Changing a minibinder against an Smr domain-containing protein

The target is a bacterial Smr domain-containing protein, or possibly one domain of it: MSNESYIYTIDTAHPPRHPELVEEALLETWMRVRNHSVLRVIKVIHGHGSSGIGGSTKETVLNWAYQHRGRFKNIIPGEQFSLFDATTQEMIAECGSIHDDDCGNANPGITLLWVH

The starting design is a 91-residue minibinder: MKTKEEKQKEERAEDFIDKAVKKGKGDRKSLERGEVDLDDEEVLKILQDVLKKRILKKSKGKITPEFSLEQVKRAGKDMVKFLKKLAKKKQ

The two are predicted to dock like this:
Amino acid sequence: MSNESYIYTIDTAHPPRHPELVEEALLETWMRVRNHSVLRVIKVIHGHGSSGIGGSTKETVLNWAYQHRGRFKNIIPGEQFSLFDATTQEMIAECGSIHDDDCGNANPGITLLWVH
Amino acid sequence: MKTKEEKQKEERAEDFIDKAVKKGKGDRKSLERGEVDLDDEEVLKILQDVLKKRILKKSKGKITPEFSLEQVKRAGKDMVKFLKKLAKKKQ
Repeated sequence: MSNESYIYTIDTAHPPRHPELVEEALLETWMRVRNHSVLRVIKVIHGHGSSGIGGSTKETVLNWAYQHRGRFKNIIPGEQFSLFDATTQEMIAECGSIHDDDCGNANPGITLLWVH
Repeated sequence: MKTKEEKQKEERAEDFIDKAVKKGKGDRKSLERGEVDLDDEEVLKILQDVLKKRILKKSKGKITPEFSLEQVKRAGKDMVKFLKKLAKKKQ
């Protein structure tokens, strides 16, 4: 039996991209996951602060996610991704155990998009 | 007014406190202030059982979660923070 995770990780911060390209990658990822037999959650790596100037990838991702909120069962900020968090517990109860190192680490550079 | 999330967190914390008091891991008032020994392995096993029970109930027995004691300790730190926040509100 393979050790399958239902969390698909996408890195939108490395390399940095124009916001339009970030949004295209997010949409493409959602289309892959929405009907996938194993993948159910998207973990978006977007960063939380840098020496960069101009718009933030985090801001682009969060705006896109809330704009499309109807496409998700829930959105879990990395700071709230924890076994003590009720939404995280609901996700585990529906999708299974989590073996992701970001769980419980209050990582402000990620956001989880619980698709189905 | 309490949110659904806050109510659920209070229920989990209360279940933990009840069991910890039974096992002699602190008095109720100290535990309600967040004075929880997260280096005590038995304390972590109590919390692990509380977290497992809720997931089993929510999943109607379909998901048997696996939690390491390190994952449970991280959840415990979040629970202590929540308890300290509640204790501050009651002053």

All structures and binding outcomes here are computer predictions, and none was measured in the lab.

The first mutant is I63V, and predicted binding is essentially unchanged. Binder residue I63 sits in a loop and rests against the target's A93 and G96. Valine, one carbon smaller, keeps A93 and gives up G96, which suggests that the extra reach adds little. The starting design remains the parent, the best design so far and the one on which the next changes are made.

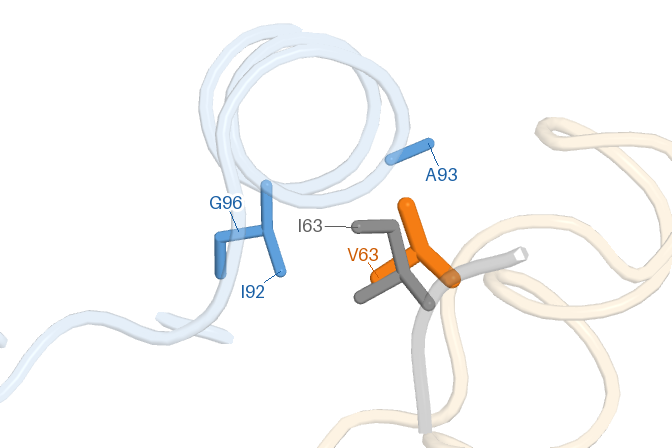
I63V near target residues I92, A93 and G96, with the old side chain in gray, the new one in orange and the target's residues in blue. Dashes in these pictures mark polar contacts in a single prediction; the text follows the consensus of the predictions, so the two can differ.

L51N/F82H comes out far behind in the prediction. In the parent, L51 on the binder's third helix lies against the target's L83, and F82 on the fourth helix lies against the target's F84. The mutant has no reliable placement on the target. Both changes put a more polar group opposite a greasy one, a plausible cause, though their effects can't be separated.

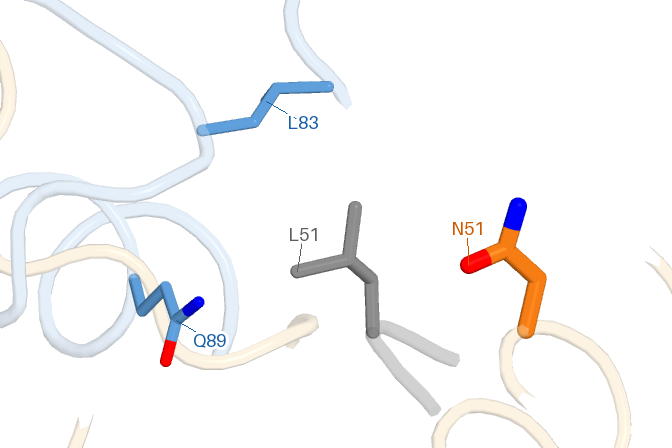
L51N beside target L83 and Q89, with the mutant laid onto the parent's pose.

With K9Q/M79L, predicted binding is reduced. The binder's K9, on the first helix, and M79, on the fourth, both touch the target's F84, and so do their replacements. The long, flexible chains of lysine and methionine may fit around the ring better, but the contacts don't explain the loss or show which change causes it. The parent stays.

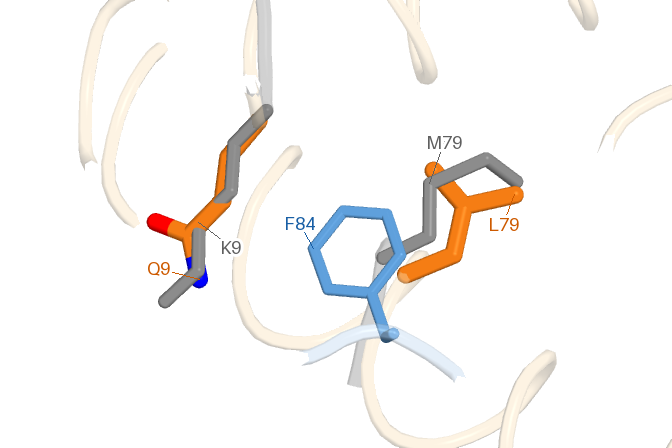
K9Q and M79L around the target's F84.

E66L sharply reduces predicted binding. The binder's E66 is a loop residue whose backbone forms a hydrogen bond with the target's S97, and with leucine there the model no longer settles on a convincing complex. Leucine has the same backbone groups, so the effect is presumably indirect. A hydrophobic side chain may favor a different loop shape or suit these surroundings poorly.

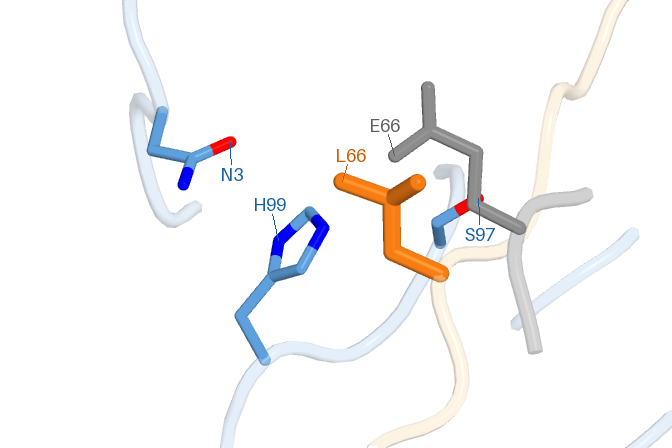
E66L with target residues N3, S97 and H99.

D78H comes out ahead in the prediction. On the binder's fourth helix, D78 hydrogen-bonds to the target's S82 and touches F84. Histidine trades that bond for one to the backbone of G104, and its ring nestles against S82, F84 and G104. The binder's nearby R74 also picks up contact with the target's N105, including a hydrogen bond. A ring that can both pack and hydrogen-bond seems well suited to bridging these two target loops. This mutant becomes the parent.

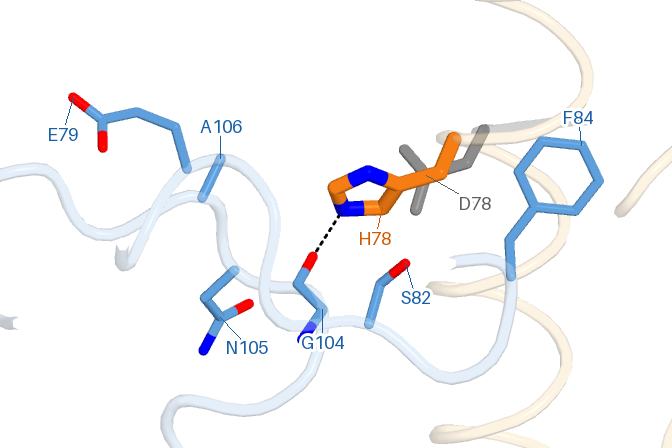
D78H among target residues S82, F84, G104 and N105.

For I55F, predicted binding is greatly reduced. I55, on the binder's third helix, fits against Q89, I92 and A93 on a target helix. With phenylalanine, the binder finds no dependable position. Both side chains are hydrophobic, so the likely trouble is shape, with a broad, rigid ring in a space that suits isoleucine. The change is dropped.

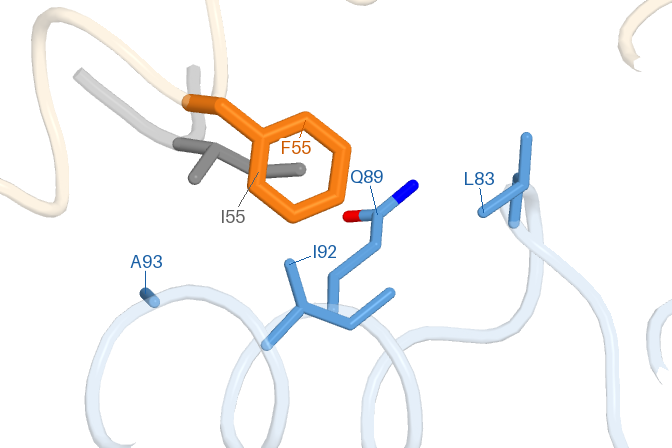
I55F with target residues L83, Q89, I92 and A93.

L51F/R74Y falls far behind the parent in the prediction. On the binder, F51 keeps leucine's contact with the target's L83 and also reaches F84. R74 had been hydrogen-bonding to N105 and to the backbone of the target's D101 and C103, whereas tyrosine only leans on G104. The binder's H78 also switches its hydrogen bond from G104 to S82. Losing arginine's grip on the loop is a likely cost, but the added bulk at 51 may contribute.

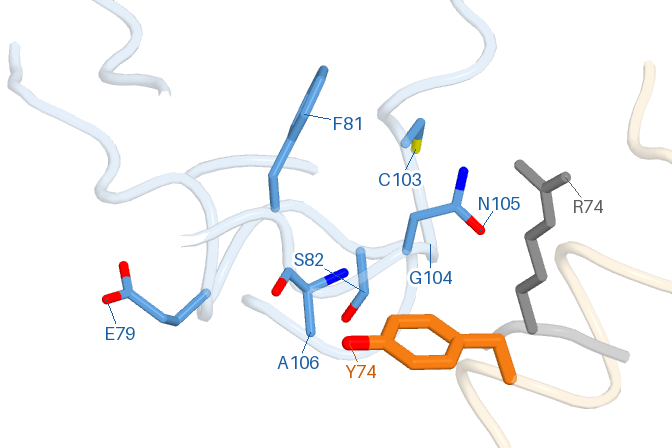
R74Y near target residues C103, G104 and N105.

P65I brings a large drop in predicted binding. In the binder's loop, P65 only grazes the target's S97, and isoleucine grazes I92 and S97. The larger shifts are elsewhere: the binder's Q8 and K9 lose the target's A86 and F84, while its L47 and A75 come up against F84. Proline restricts the backbone, so it may help position the binder despite touching so little. The parent keeps it.

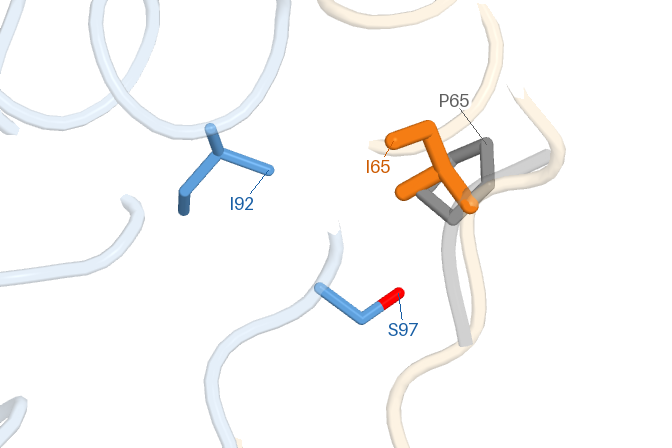
P65I beside target I92 and S97.

E5S leaves predicted binding about where it was. E5, on the binder's first helix, touches the target's A86 and hydrogen-bonds to its backbone, but also sits near the like-charged D85. Serine removes the repulsion and the hydrogen bond together, and just brushes A86. The two effects may cancel, or both may be small. The change is not kept.

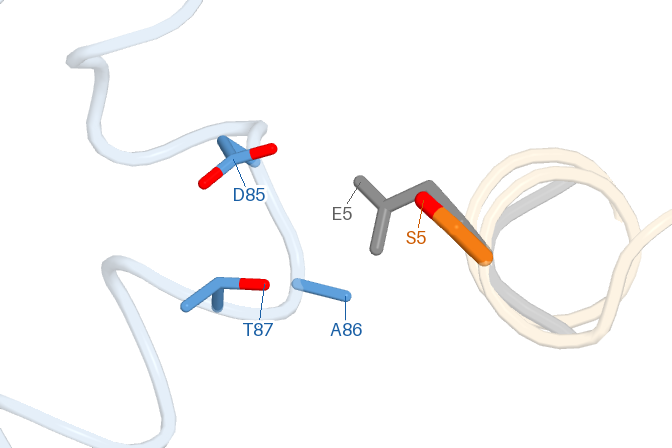
E5S near target residues D85, A86 and T87.

Predicted binding is reduced for E5V/E66Q. The binder's V5 makes no lasting contact with the target, while Q66 preserves the backbone hydrogen bond to the target's S97. Elsewhere, the binder's R12 lets go of the target's Q89, and R74 loses its bond to N105. Either change could be responsible. The loss is milder than with E66L, consistent with position 66 preferring a polar side chain.

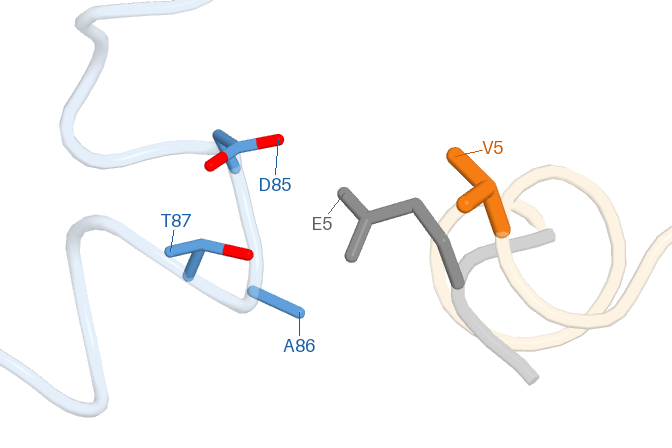
E5V near target residues D85, A86 and T87.

Q8M/R74K comes out a long way behind in the prediction. The binder's Q8 lies against the target's A86, a contact that methionine doesn't sustain, and the binder's R12 loses A86 too. Lysine at 74 still bonds to the backbone of the target's D101 and C103 and touches G104 and N105, but lacks the hydrogen bond to N105. Arginine's broader array of donors may matter, though the loss could equally come from position 8.

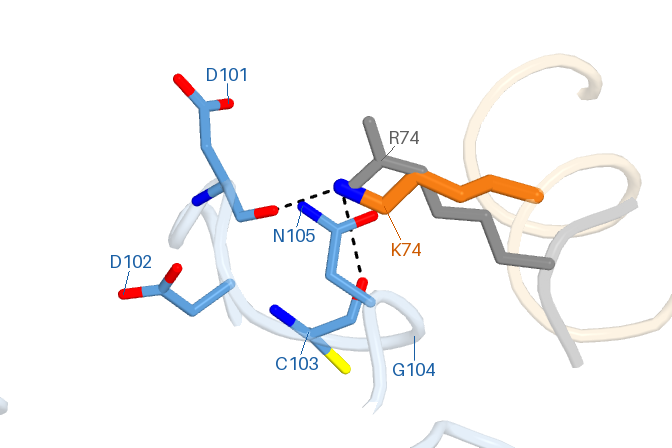
R74K with target residues D101, C103, G104 and N105.

With I63V/F67M, predicted binding is improved. Both changes lie in the binder's loop between its third and fourth helices. V63 again keeps the target's A93 and releases G96, while M67 takes over phenylalanine's contact with the target's L83. The binder's R12 loses its hydrogen bond to Q89. I63V alone was neutral on an earlier parent, which hints that flexible methionine fits L83 better, but F67M is not tested alone. Both changes carry forward.

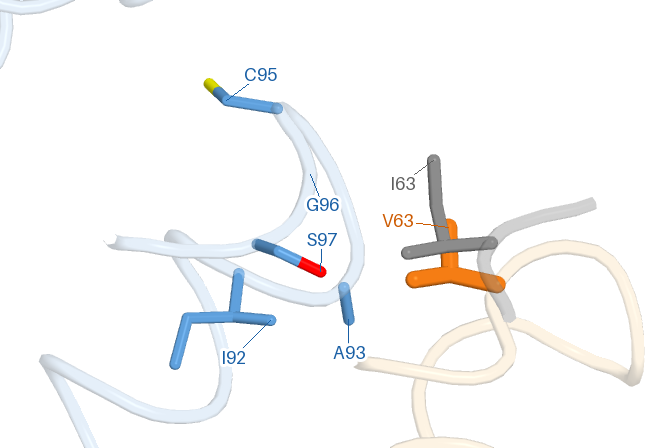
I63V near target residues I92, A93 and G96.

I55F, now made on this new parent, ends up far behind in the prediction. This time there is a pose to inspect. The binder's F55 keeps the target's Q89 and I92, loses A93 and reaches L83, which the binder's L51 no longer touches. Hydrogen bonds from binder E66 to target S97 and from binder Q71 to target I98 disappear, while E5 and R12 gain bonds to the target's T87 and Q89. The ring appears to wedge the binder out of its seat, and isoleucine stays.

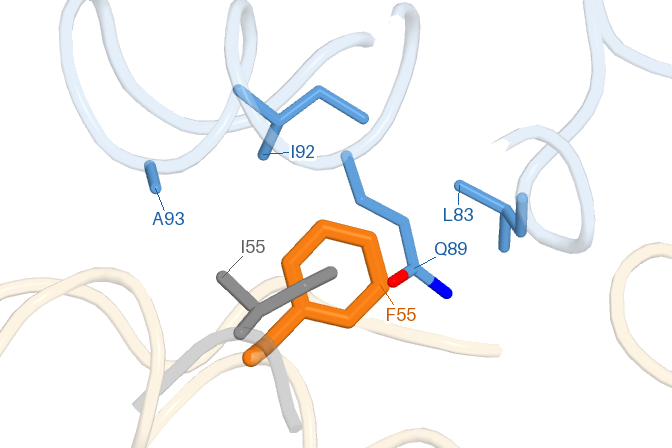
I55F against target residues L83, Q89, I92 and A93.

M79N reduces predicted binding by a wide margin. Asparagine still touches the target's F84, but the packing around it rearranges: the binder's L47, L51 and A75 now meet that ring, K9 leaves it, and E5 loses the target's A86. A short polar amide is probably a poor substitute for methionine's long nonpolar surface, and the added contacts don't make up for it.

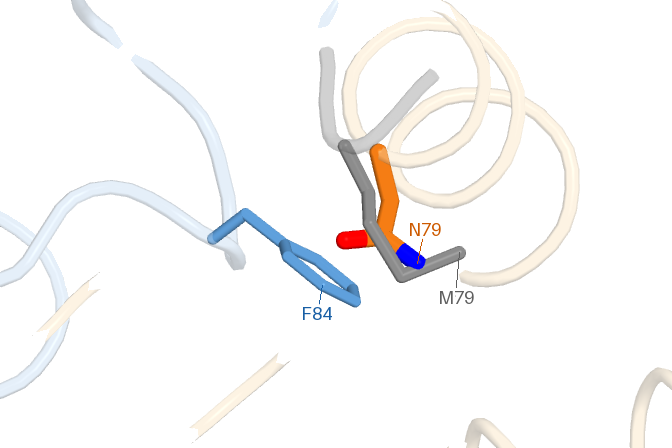
M79N next to the target's F84.

V36I makes no real difference to predicted binding. Position 36 lies in a binder loop, and neither valine nor isoleucine has any persistent contact with the target. A conservative swap here would be expected to matter little, and the parent stays as it is.

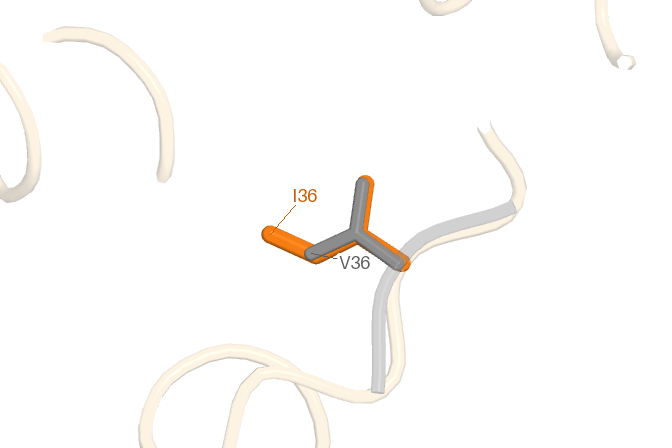
V36I, with no target residue close enough to be drawn.

H78M/M79F trails the parent badly in the prediction. The binder's M78 touches the target's Q80 and S82, giving up histidine's contacts with F84 and G104, including the backbone hydrogen bond. F79 still meets F84, but the binder's first helix loosens, with Q8 losing the target's A86 and R12 losing F84, although R12 regains its bond to Q89. A broken bridge between the target loops and crowding around F84 are both plausible causes.

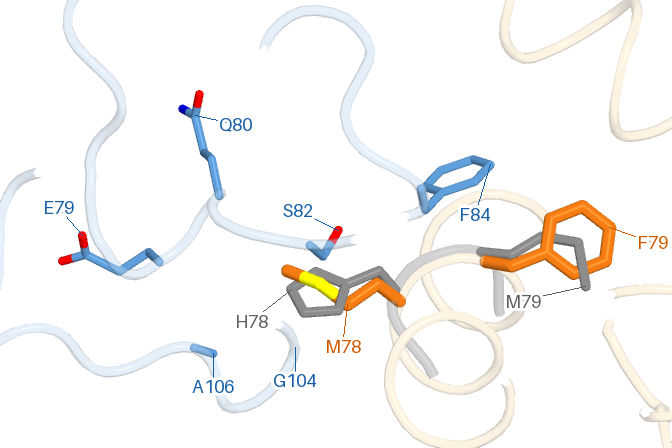
H78M and M79F with target residues Q80, S82, F84 and G104.

R54A improves predicted binding. On the binder's third helix, R54 makes only glancing contact with the target's Q89, and the same is true of alanine. The binder's E5 gains a hydrogen bond to the target's T87, while R12 loses its contacts with F84 and A86. These contacts don't readily explain the gain. Alanine may steady the helix or let the binder settle slightly differently. This mutant is the new parent.

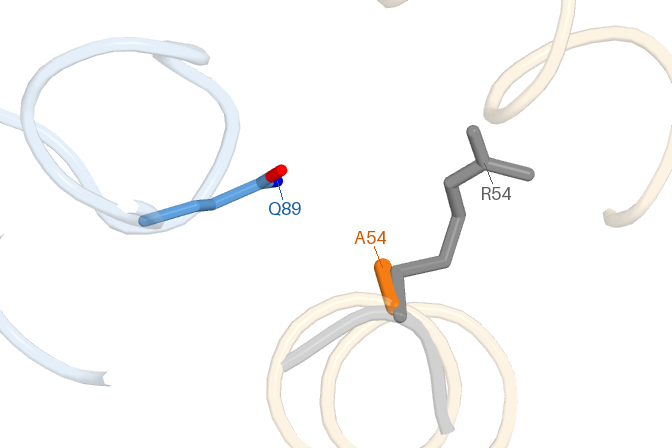
R54A beside the target's Q89.

V63I/P65H leaves predicted binding much reduced. The binder's V63 rests on the target's A93, but the restored isoleucine only skims E90 and A93. H65 touches the target's I92, as proline does in this parent. The binder's I55 loses A93, and its E66 and Q71 lose their hydrogen bonds to the target's S97 and I98. Earlier parents tolerated I63 and P65I was also costly, so the lost proline is the stronger suspect, though it is not isolated here.

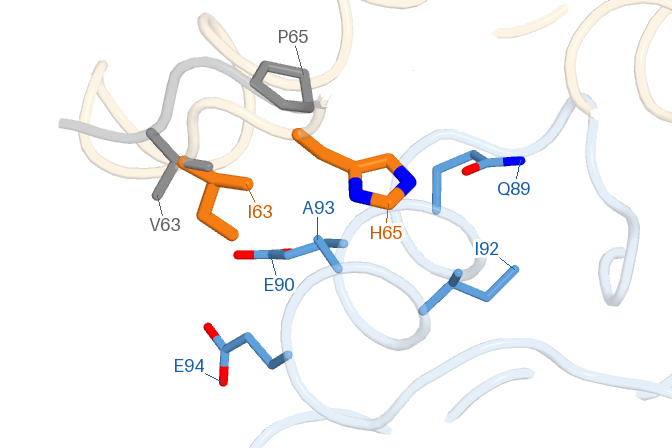
V63I and P65H near target E90, I92 and A93, with the parent laid onto the mutant's pose.

The best design overall carries R54A/I63V/F67M/D78H. It comes out far ahead of the start in the prediction, with a confidently modelled interface: MKTKEEKQKEERAEDFIDKAVKKGKGDRKSLERGEVDLDDEEVLKILQDVLKKAILKKSKGKVTPEMSLEQVKRAGKHMVKFLKKLAKKKQ

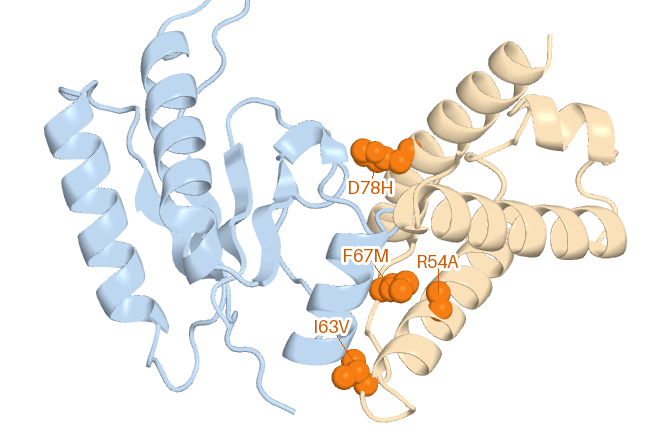
The whole final complex, with the target in pale blue, the binder in pale orange and the side chains that differ from the start as orange spheres.

The predictions favor a binder that wraps the target's L83 and F84 in well-fitted, mostly nonpolar side chains. The binder's L51, M67 and A75 cover L83, while M79, F82, H78 and K9 surround F84. Along the target helix bearing Q89, I92 and A93, compact side chains do well: isoleucine at binder position 55, valine at 63 and alanine at 54. The binder's K58 adds a salt bridge to the target's E90, though it was never varied.

The target's loop from S97 to N105 offers hydrogen bonds, many through its backbone. The favored binder answers with histidine at 78, arginine at 74, glutamine at 71 and the backbone of E66, with P65 probably holding its own loop in shape. Support for R74 is less direct, since it was only changed alongside other residues. Binder position 5 tolerates serine, and position 36 tolerates isoleucine.

The predictions argue against phenylalanine at binder position 55, asparagine at 79, leucine at 66 and replacing the proline at 65. Putting polar residues at 51 and 82 together also fares poorly. Several losing mutants gain contacts while disturbing others, so the favored changes are those that preserve both the hydrophobic fit and the hydrogen bonds to the target's loop.